The target is the 10 kDa chaperonin, or possibly one domain of it: MKAIGNNLIVDMTKIGVSETKGGLFLAEKQREDIRYAEGTVLSVGNNVVGIKEKDIIYFDKNNTHQIEIKKDIYQVVNMAHVVVVL

The starting design is a 72-residue minibinder: HPPPESSAEVAAKRKRALELLEELHKRYGNNVKLFVGGIPGETKEEQIRVIKTASAEQLETLIDVFELILDN

The two are predicted to dock like this:
Amino acid sequence: MKAIGNNLIVDMTKIGVSETKGGLFLAEKQREDIRYAEGTVLSVGNNVVGIKEKDIIYFDKNNTHQIEIKKDIYQVVNMAHVVVVL
Amino acid sequence: HPPPESSAEVAAKRKRALELLEELHKRYGNNVKLFVGGIPGETKEEQIRVIKTASAEQLETLIDVFELILDN
């Protein structure tokens, strides 16, 4: 799996929950009014500097695109919208 | 439409951001990097410089993200 250009492929799962359909998750506290999100970097594009695979990042989630790869959901995040790398 | 923040309000945000950065370094050490305005701050000294020159809007972003990180 390889991101392109200035983009990252990011796994946003912090959850450990899941699942029942319907209704489960207000309790797991994903605060939907929070603009920023945490994710783990799975892939970095060739133009990305200063961010590596397995880094934990905090980024503006209002500027991401969701993709599905092999039944799993990931986010495409532009490095310009990353605020902190840990 | 909203009025610009006063210089005292910006100074308070800058002070808050610096306090939070110190807490981040206590928790994460040298693993902290900032990316604000397209400018990476890789060392603590660079990060302090970024905060000292940041706009009010950039300071709000930093404070929000720092608090989110530390709230864990």

The site on the target comprises strand residues Y36, E38, Y58 and V83 through L86, along with loop residues V49, G50, I51, M79, A80 and V82. The binder's first strand forms backbone hydrogen bonds with target V83 and V85, while its third helix lies across target Y36, Y58, V83 and V84.

All structures and changes in binding here come from computation, not experiment. Each step makes one or more swaps in the working design, the best binder so far, and is compared with it.

## Step 1: S7P

With S7P, affinity for the target will probably stay put. Binder position 7 lies in the first helix, and neither serine nor proline makes lasting contact with the target. The working design keeps S7.

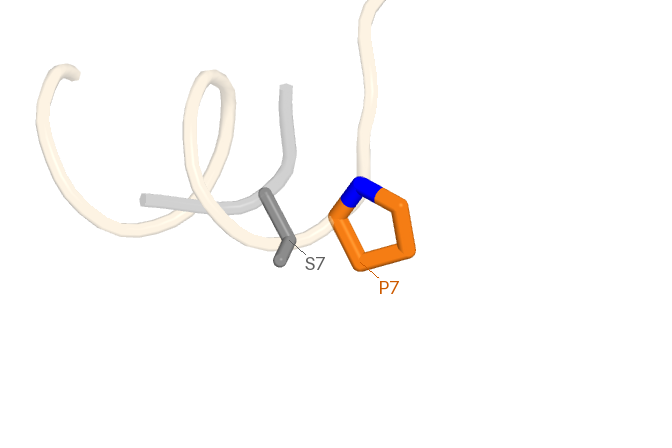
S7P, with no target residue near enough to draw; close-ups show old side chains in gray, new ones in orange and target residues in blue. Here and below, any dashes link polar atoms that lie close in one sampled model; a bond that most other predictions lack is treated as absent in the text.

## Step 2: K33P/F35M/E42K/D64E

K33P/F35M/E42K/D64E may render the binder far less potent, and the swaps are dropped. No reliable complex emerges, so only the old contacts offer clues. Binder K33 and F35 pair with the target's backbone at V85 and V83, loop residue E42 grazes target G50, and helical D64 touches target Y36. Proline lacks a backbone NH and could disrupt the pairing, though no swap is tested alone.

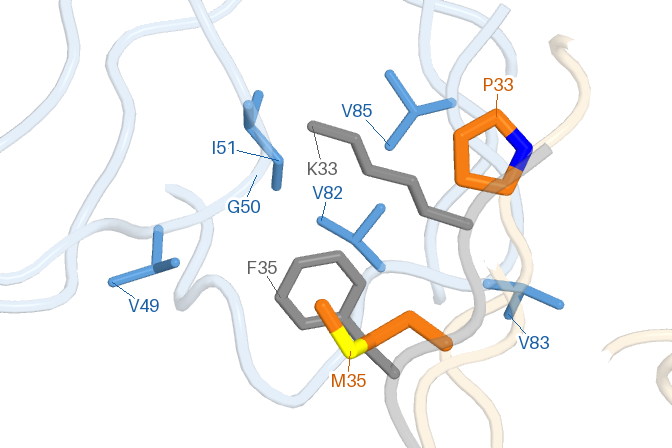
F35M and K33P beside target V49, G50, I51, V82, V83 and V85.

## Step 3: N31M/T61F/V65W/I69L

For the binder carrying N31M/T61F/V65W/I69L, predicted association is strongly disfavored, and its placement is uncertain. In the working design, loop residue N31 brushes target V85 and L86. On the third helix, T61 hydrogen-bonds to target Y36, V65 nestles among target Y36, Y58, V83 and V84, and I69 meets target Y58 and V84. Large rings at 61 and 65 may overcrowd this face. The set is discarded.

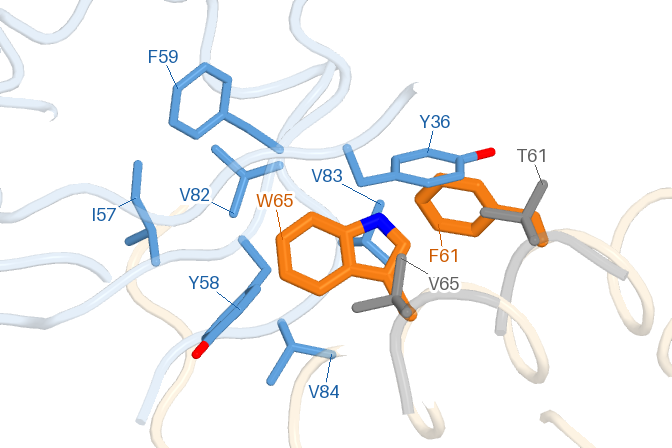
V65W and T61F laid onto the earlier pose, near target Y36, Y58, V83 and V84.

## Step 4: K33F/V65W

With K33F/V65W, affinity will probably fall sharply. Phenylalanine cannot supply the side-chain hydrogen bond from binder K33 to the backbone of target G50, and tryptophan may again be too big for the space around binder V65. Without a dependable model of the complex, both explanations are tentative. Neither swap is kept.

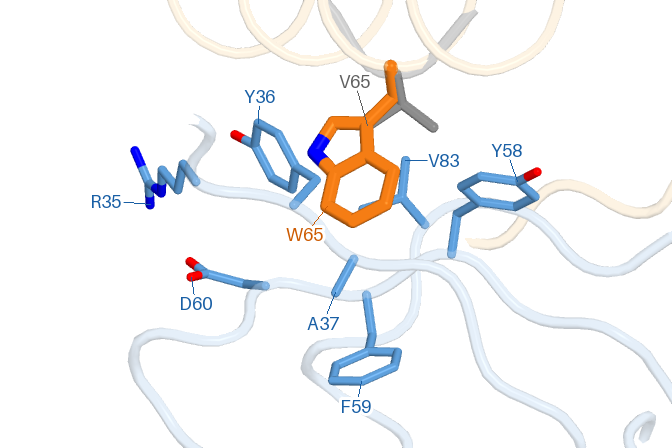
V65W laid onto the earlier pose, near target Y36, Y58 and V83.

## Step 5: L68D/I69Q

L68D/I69Q may make the binder much less potent, and it is set aside. On the third helix, binder L68 covers target I34, Y36 and Y58, while I69 covers target Y58 and V84. The variant finds no convincing position, plausibly because charged and polar groups must shed water to sit on this largely hydrophobic surface.

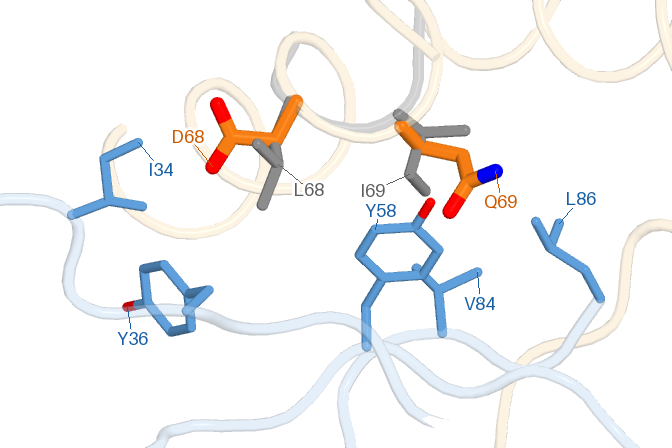
I69Q and L68D laid onto the earlier pose, beside target I34, Y36, Y58, V84 and L86.

## Step 6: L34Y/I69L

For the L34Y/I69L binder, computed association is heavily disfavored, with no trustworthy bound arrangement. Binder L34, in the pairing strand, only skims target V83 and V84, but tyrosine could crowd its surroundings. Leucine at 69 stays hydrophobic but branches differently, which might spoil the fit against target Y58 and V84. Both swaps are dropped.

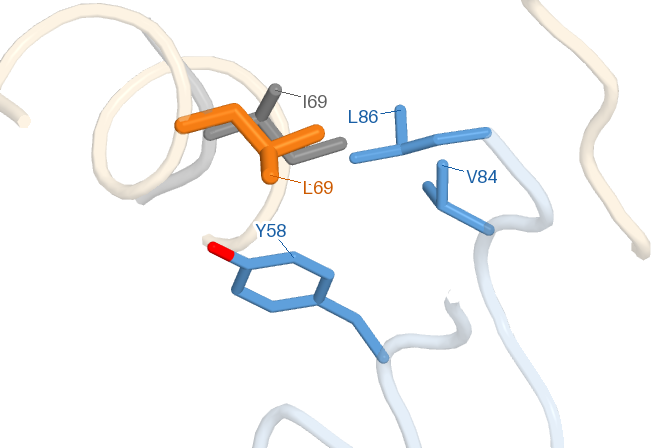
I69L beside target Y58, V84 and L86.

## Step 7: Y28L/K33F/L34F/F35S

With Y28L/K33F/L34F/F35S, affinity will probably drop steeply. The swaps rewrite the pairing strand and shrink binder Y28, which leans on target L86 from the first helix. The new complex is too uncertain to read, but serine is unlikely to replace the cover that binder F35 gives target G50, I51, V83 and V85. The working design stands.

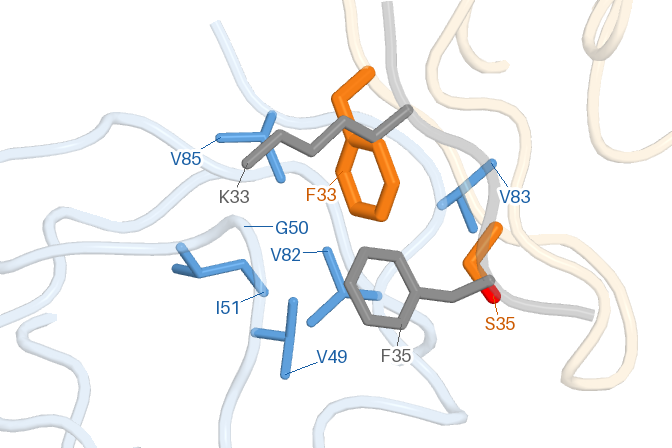
F35S and K33F beside target V49, G50, I51, V82, V83 and V85.

## Step 8: L62F

L62F is predicted to render the binder more potent. From the third helix, binder L62 hardly reaches target V83, whereas phenylalanine rests against it. Binder L34 also settles onto that valine, although binder K33 loses its packing with target V85. The larger ring probably fills spare room and buries more hydrophobic surface. L62F enters the working design.

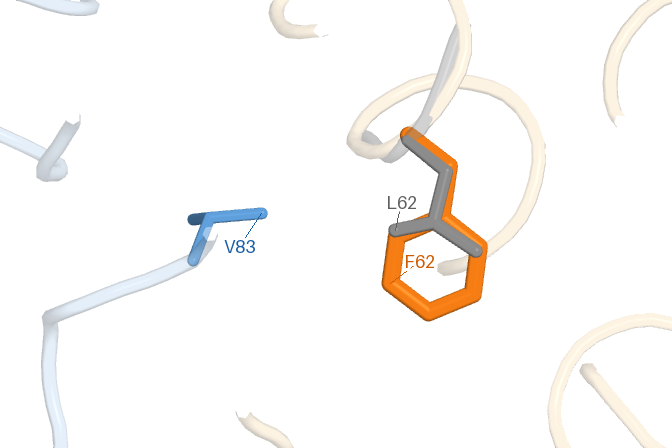
L62F beside target V83.

## Step 9: F35M/N72Q

For the binder carrying F35M/N72Q, modelled association is favored over the working design. Methionine gives up the ring's contact with target G50 but still meets I51, V82, V83 and V85 and keeps the backbone bond to V83. Binder P40 now touches target G50, and binder K33 regains target V85.

At the binder's C terminus, N72 has no lasting partner, while the longer glutamine just reaches target I15, E38 and Y58. Either flexibility at 35 or reach at 72 could help, and both swaps carry forward.

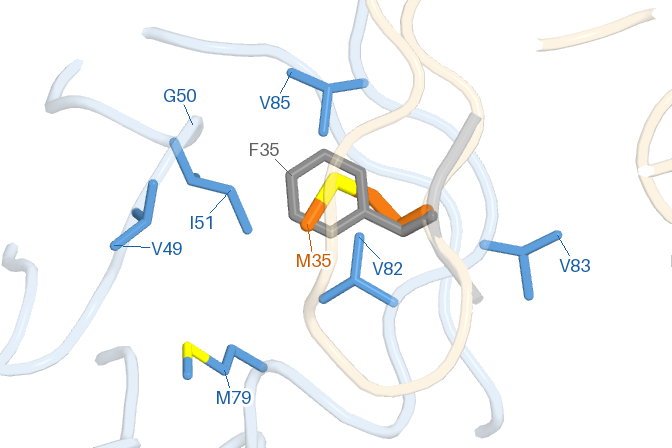
F35M beside target V49, G50, I51, M79, V82, V83 and V85.

## Step 10: Y28I

With Y28I, affinity will probably decrease. Both side chains touch target L86, so the contacts do not explain the loss. The broader ring may cover that leucine better or support the binder's own fold. Y28 stays.

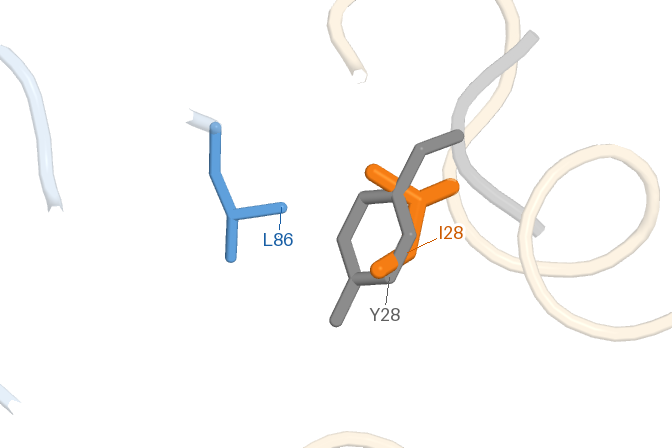
Y28I beside target L86.

## Step 11: P40L

P40L may leave the binder far less potent. Binder P40, in the second strand, lies against target G50, and the leucine variant cannot be placed with any certainty. Proline may hold the local backbone in shape, or leucine may be too bulky beside the target's loop. P40 is retained.

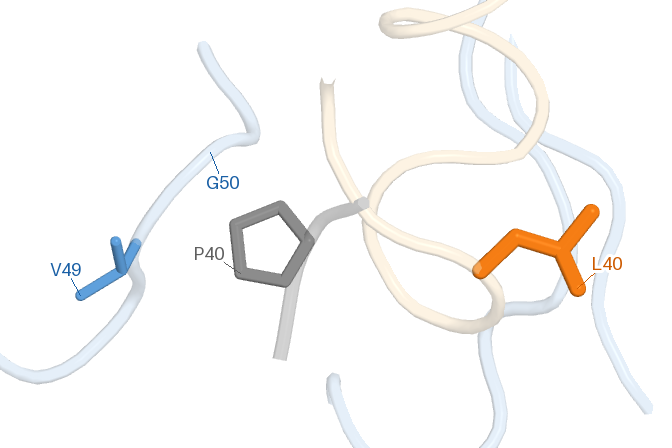
P40L laid onto the earlier pose, beside target V49 and G50.

## Step 12: K33H/L34F

For the K33H/L34F binder, predicted association is strongly disfavored. H33 keeps the backbone bond to target V85 but loses lysine's packing there and its bond to target G50. F34 only grazes target V83, where leucine sat snugly. Binder M35 and P40 also lose packing with target V83 and G50, respectively, suggesting that the rings disturb the fit around the strand. The pair is discarded.

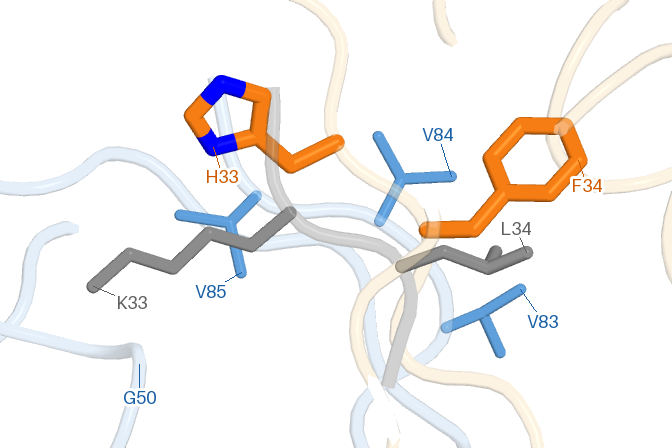
K33H and L34F beside target G50, V83, V84 and V85.

## Step 13: V10T/K33T/V50A/T61A

With V10T/K33T/V50A/T61A, affinity will probably increase. Binder positions 10 and 50, in the first and second helices, stay clear of the target. T33 loses the hydrogen bond to target G50 but keeps both backbone pairing and packing with target V85. A61 still touches target Y36, while giving up the hydrogen bond to it and the contact with target V83.

Those side-chain hydrogen bonds thus appear dispensable, which weakens one explanation from steps 4 and 12. Threonine suits strands and alanine suits helices, so better structural support is plausible, but no single swap can take the credit. All four join the working design.

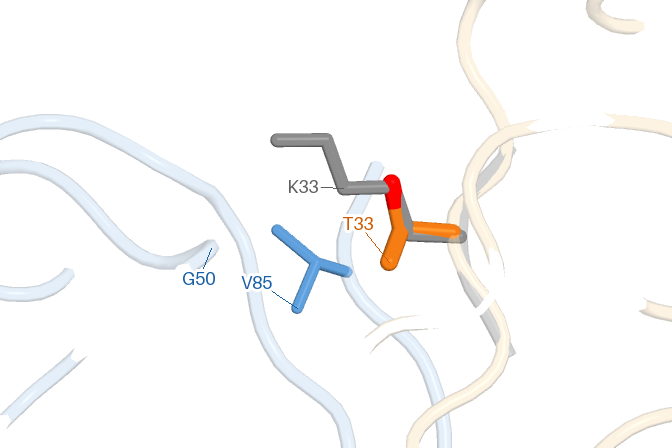
K33T beside target G50 and V85.

## Step 14: Q72G

Q72G may render the binder less potent. In the current working design, Q72 hydrogen-bonds to target Y58. Glycine loses that link, and binder L34 also slips off target V83. The terminal glutamine seems to help anchor the binder, and it stays.

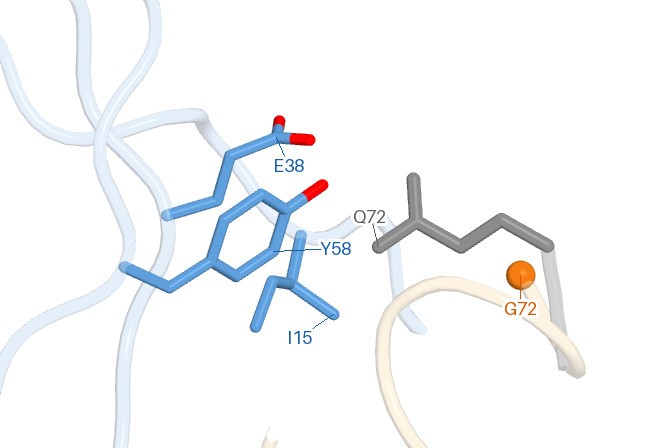
Q72G beside target I15, E38 and Y58.

## Step 15: V65E/Q72H

For the binder carrying V65E/Q72H, computed association is heavily disfavored, and no credible complex forms. Glutamate would put a charge where binder V65 sits among target Y36, Y58, V83 and V84, and histidine may not reproduce glutamine's bond to target Y58. Burying the charge is the likelier problem, though this is untested. Neither swap is adopted.

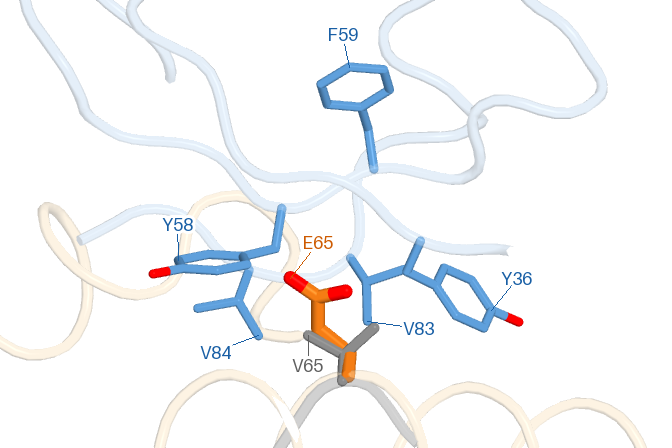
V65E laid onto the earlier pose, among target Y36, Y58, F59, V83 and V84.

## Step 16: D64A/L68M

With D64A/L68M, affinity will probably remain about level. Binder A64 still touches target Y36, and M68 covers target Y36 and Y58 as leucine does. Unlike the aspartate of step 5, methionine keeps position 68 hydrophobic, which may explain the tolerance. The working design is unchanged.

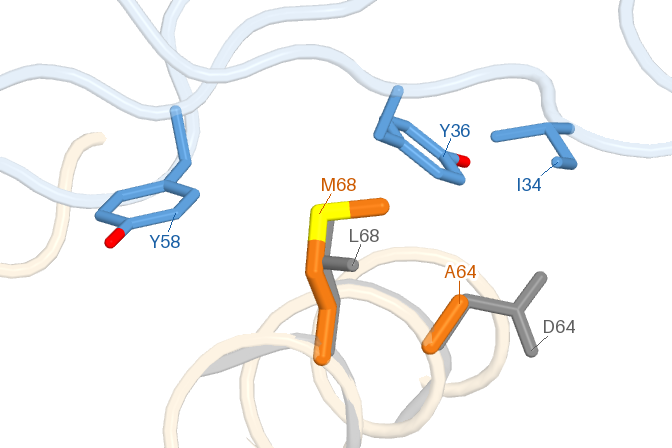
L68M and D64A beside target I34, Y36 and Y58.

## Step 17: S6T/K13L/M35F/D64A

S6T/K13L/M35F/D64A may make the binder less potent. Binder positions 6 and 13 stay off the target, and A64 keeps its contact with target Y36. The restored F35 regains target G50, but binder P40 loses target V49 and G50, and binder T33 stops packing against target V85. This mirrors step 9 and hints that methionine lets its neighbors sit closer, although the other swaps could contribute. The set is dropped.

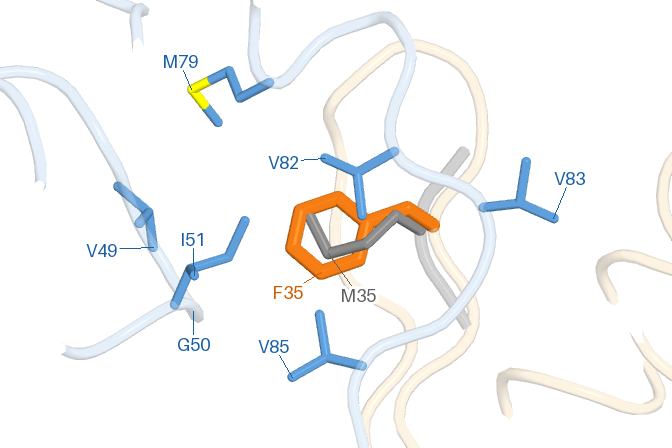
M35F beside target V49, G50, I51, M79, V82, V83 and V85.

## Step 18: D64A

For the binder carrying D64A, predicted association is on par with the working design. Aspartate and alanine both touch target Y36, so the charge seems to add little. D64A is therefore an unlikely cause of the loss in step 17. D64 remains.

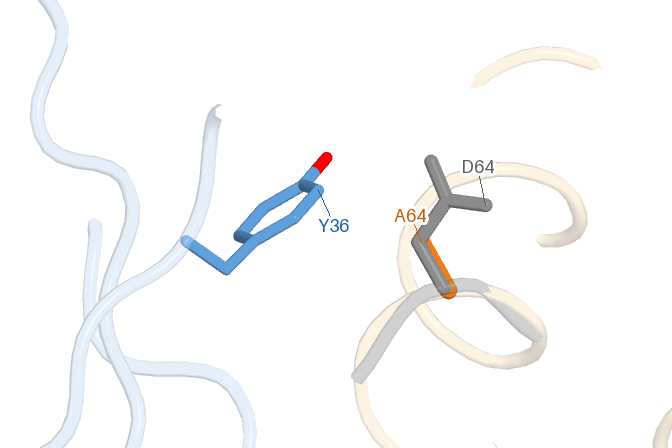
D64A beside target Y36.

## The final design

The best design comes from step 13. It carries V10T/K33T/F35M/V50A/T61A/L62F/N72Q, has a confidently modelled interface, and is predicted to bind far better than the start.

Its sequence is: HPPPESSAETAAKRKRALELLEELHKRYGNNVTLMVGGIPGETKEEQIRAIKTASAEQLEAFIDVFELILDQ

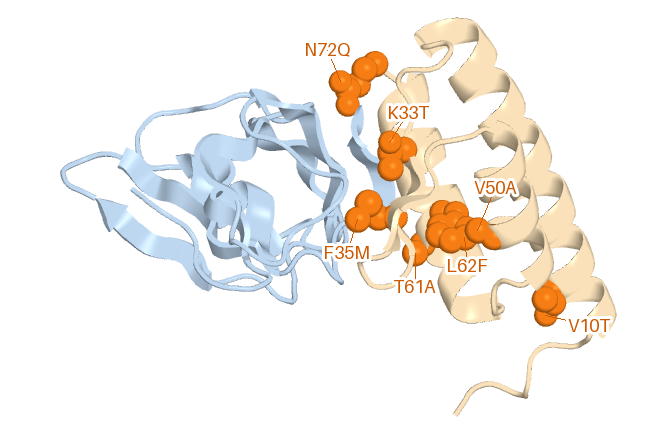
The final complex, with the target in pale blue, the binder in pale orange and side chains that differ from the start as orange spheres.

## What this target wants

The predictions favor a binder strand that pairs with target V83 and V85, surrounded by well-fitted hydrophobic side chains. On that strand, they favor compact threonine at 33, leucine at 34 and flexible methionine at 35. Nearby, they prefer tyrosine at 28 against target L86 and proline at 40 against target V49 and G50.

On the binder's third helix, the favored arrangement puts F62 on target V83, F66 on target V84, and aliphatic V65, L68 and I69 across the patch formed by target Y36, Y58, V83 and V84. Alanine suffices at 61 and 64, methionine is tolerated at 68, and glutamine at 72 offers a hydrogen bond to target Y58.

The predictions argue against replacing P40 with leucine, Y28 with isoleucine or Q72 with glycine. They also disfavor rings at 33 or 34, tryptophan at 65, and charged or polar groups at 65, 68 or 69, though these warnings rest on combined swaps. Extra bulk appears useful where there is room to fill, as at 62, and risky where the fit is already close.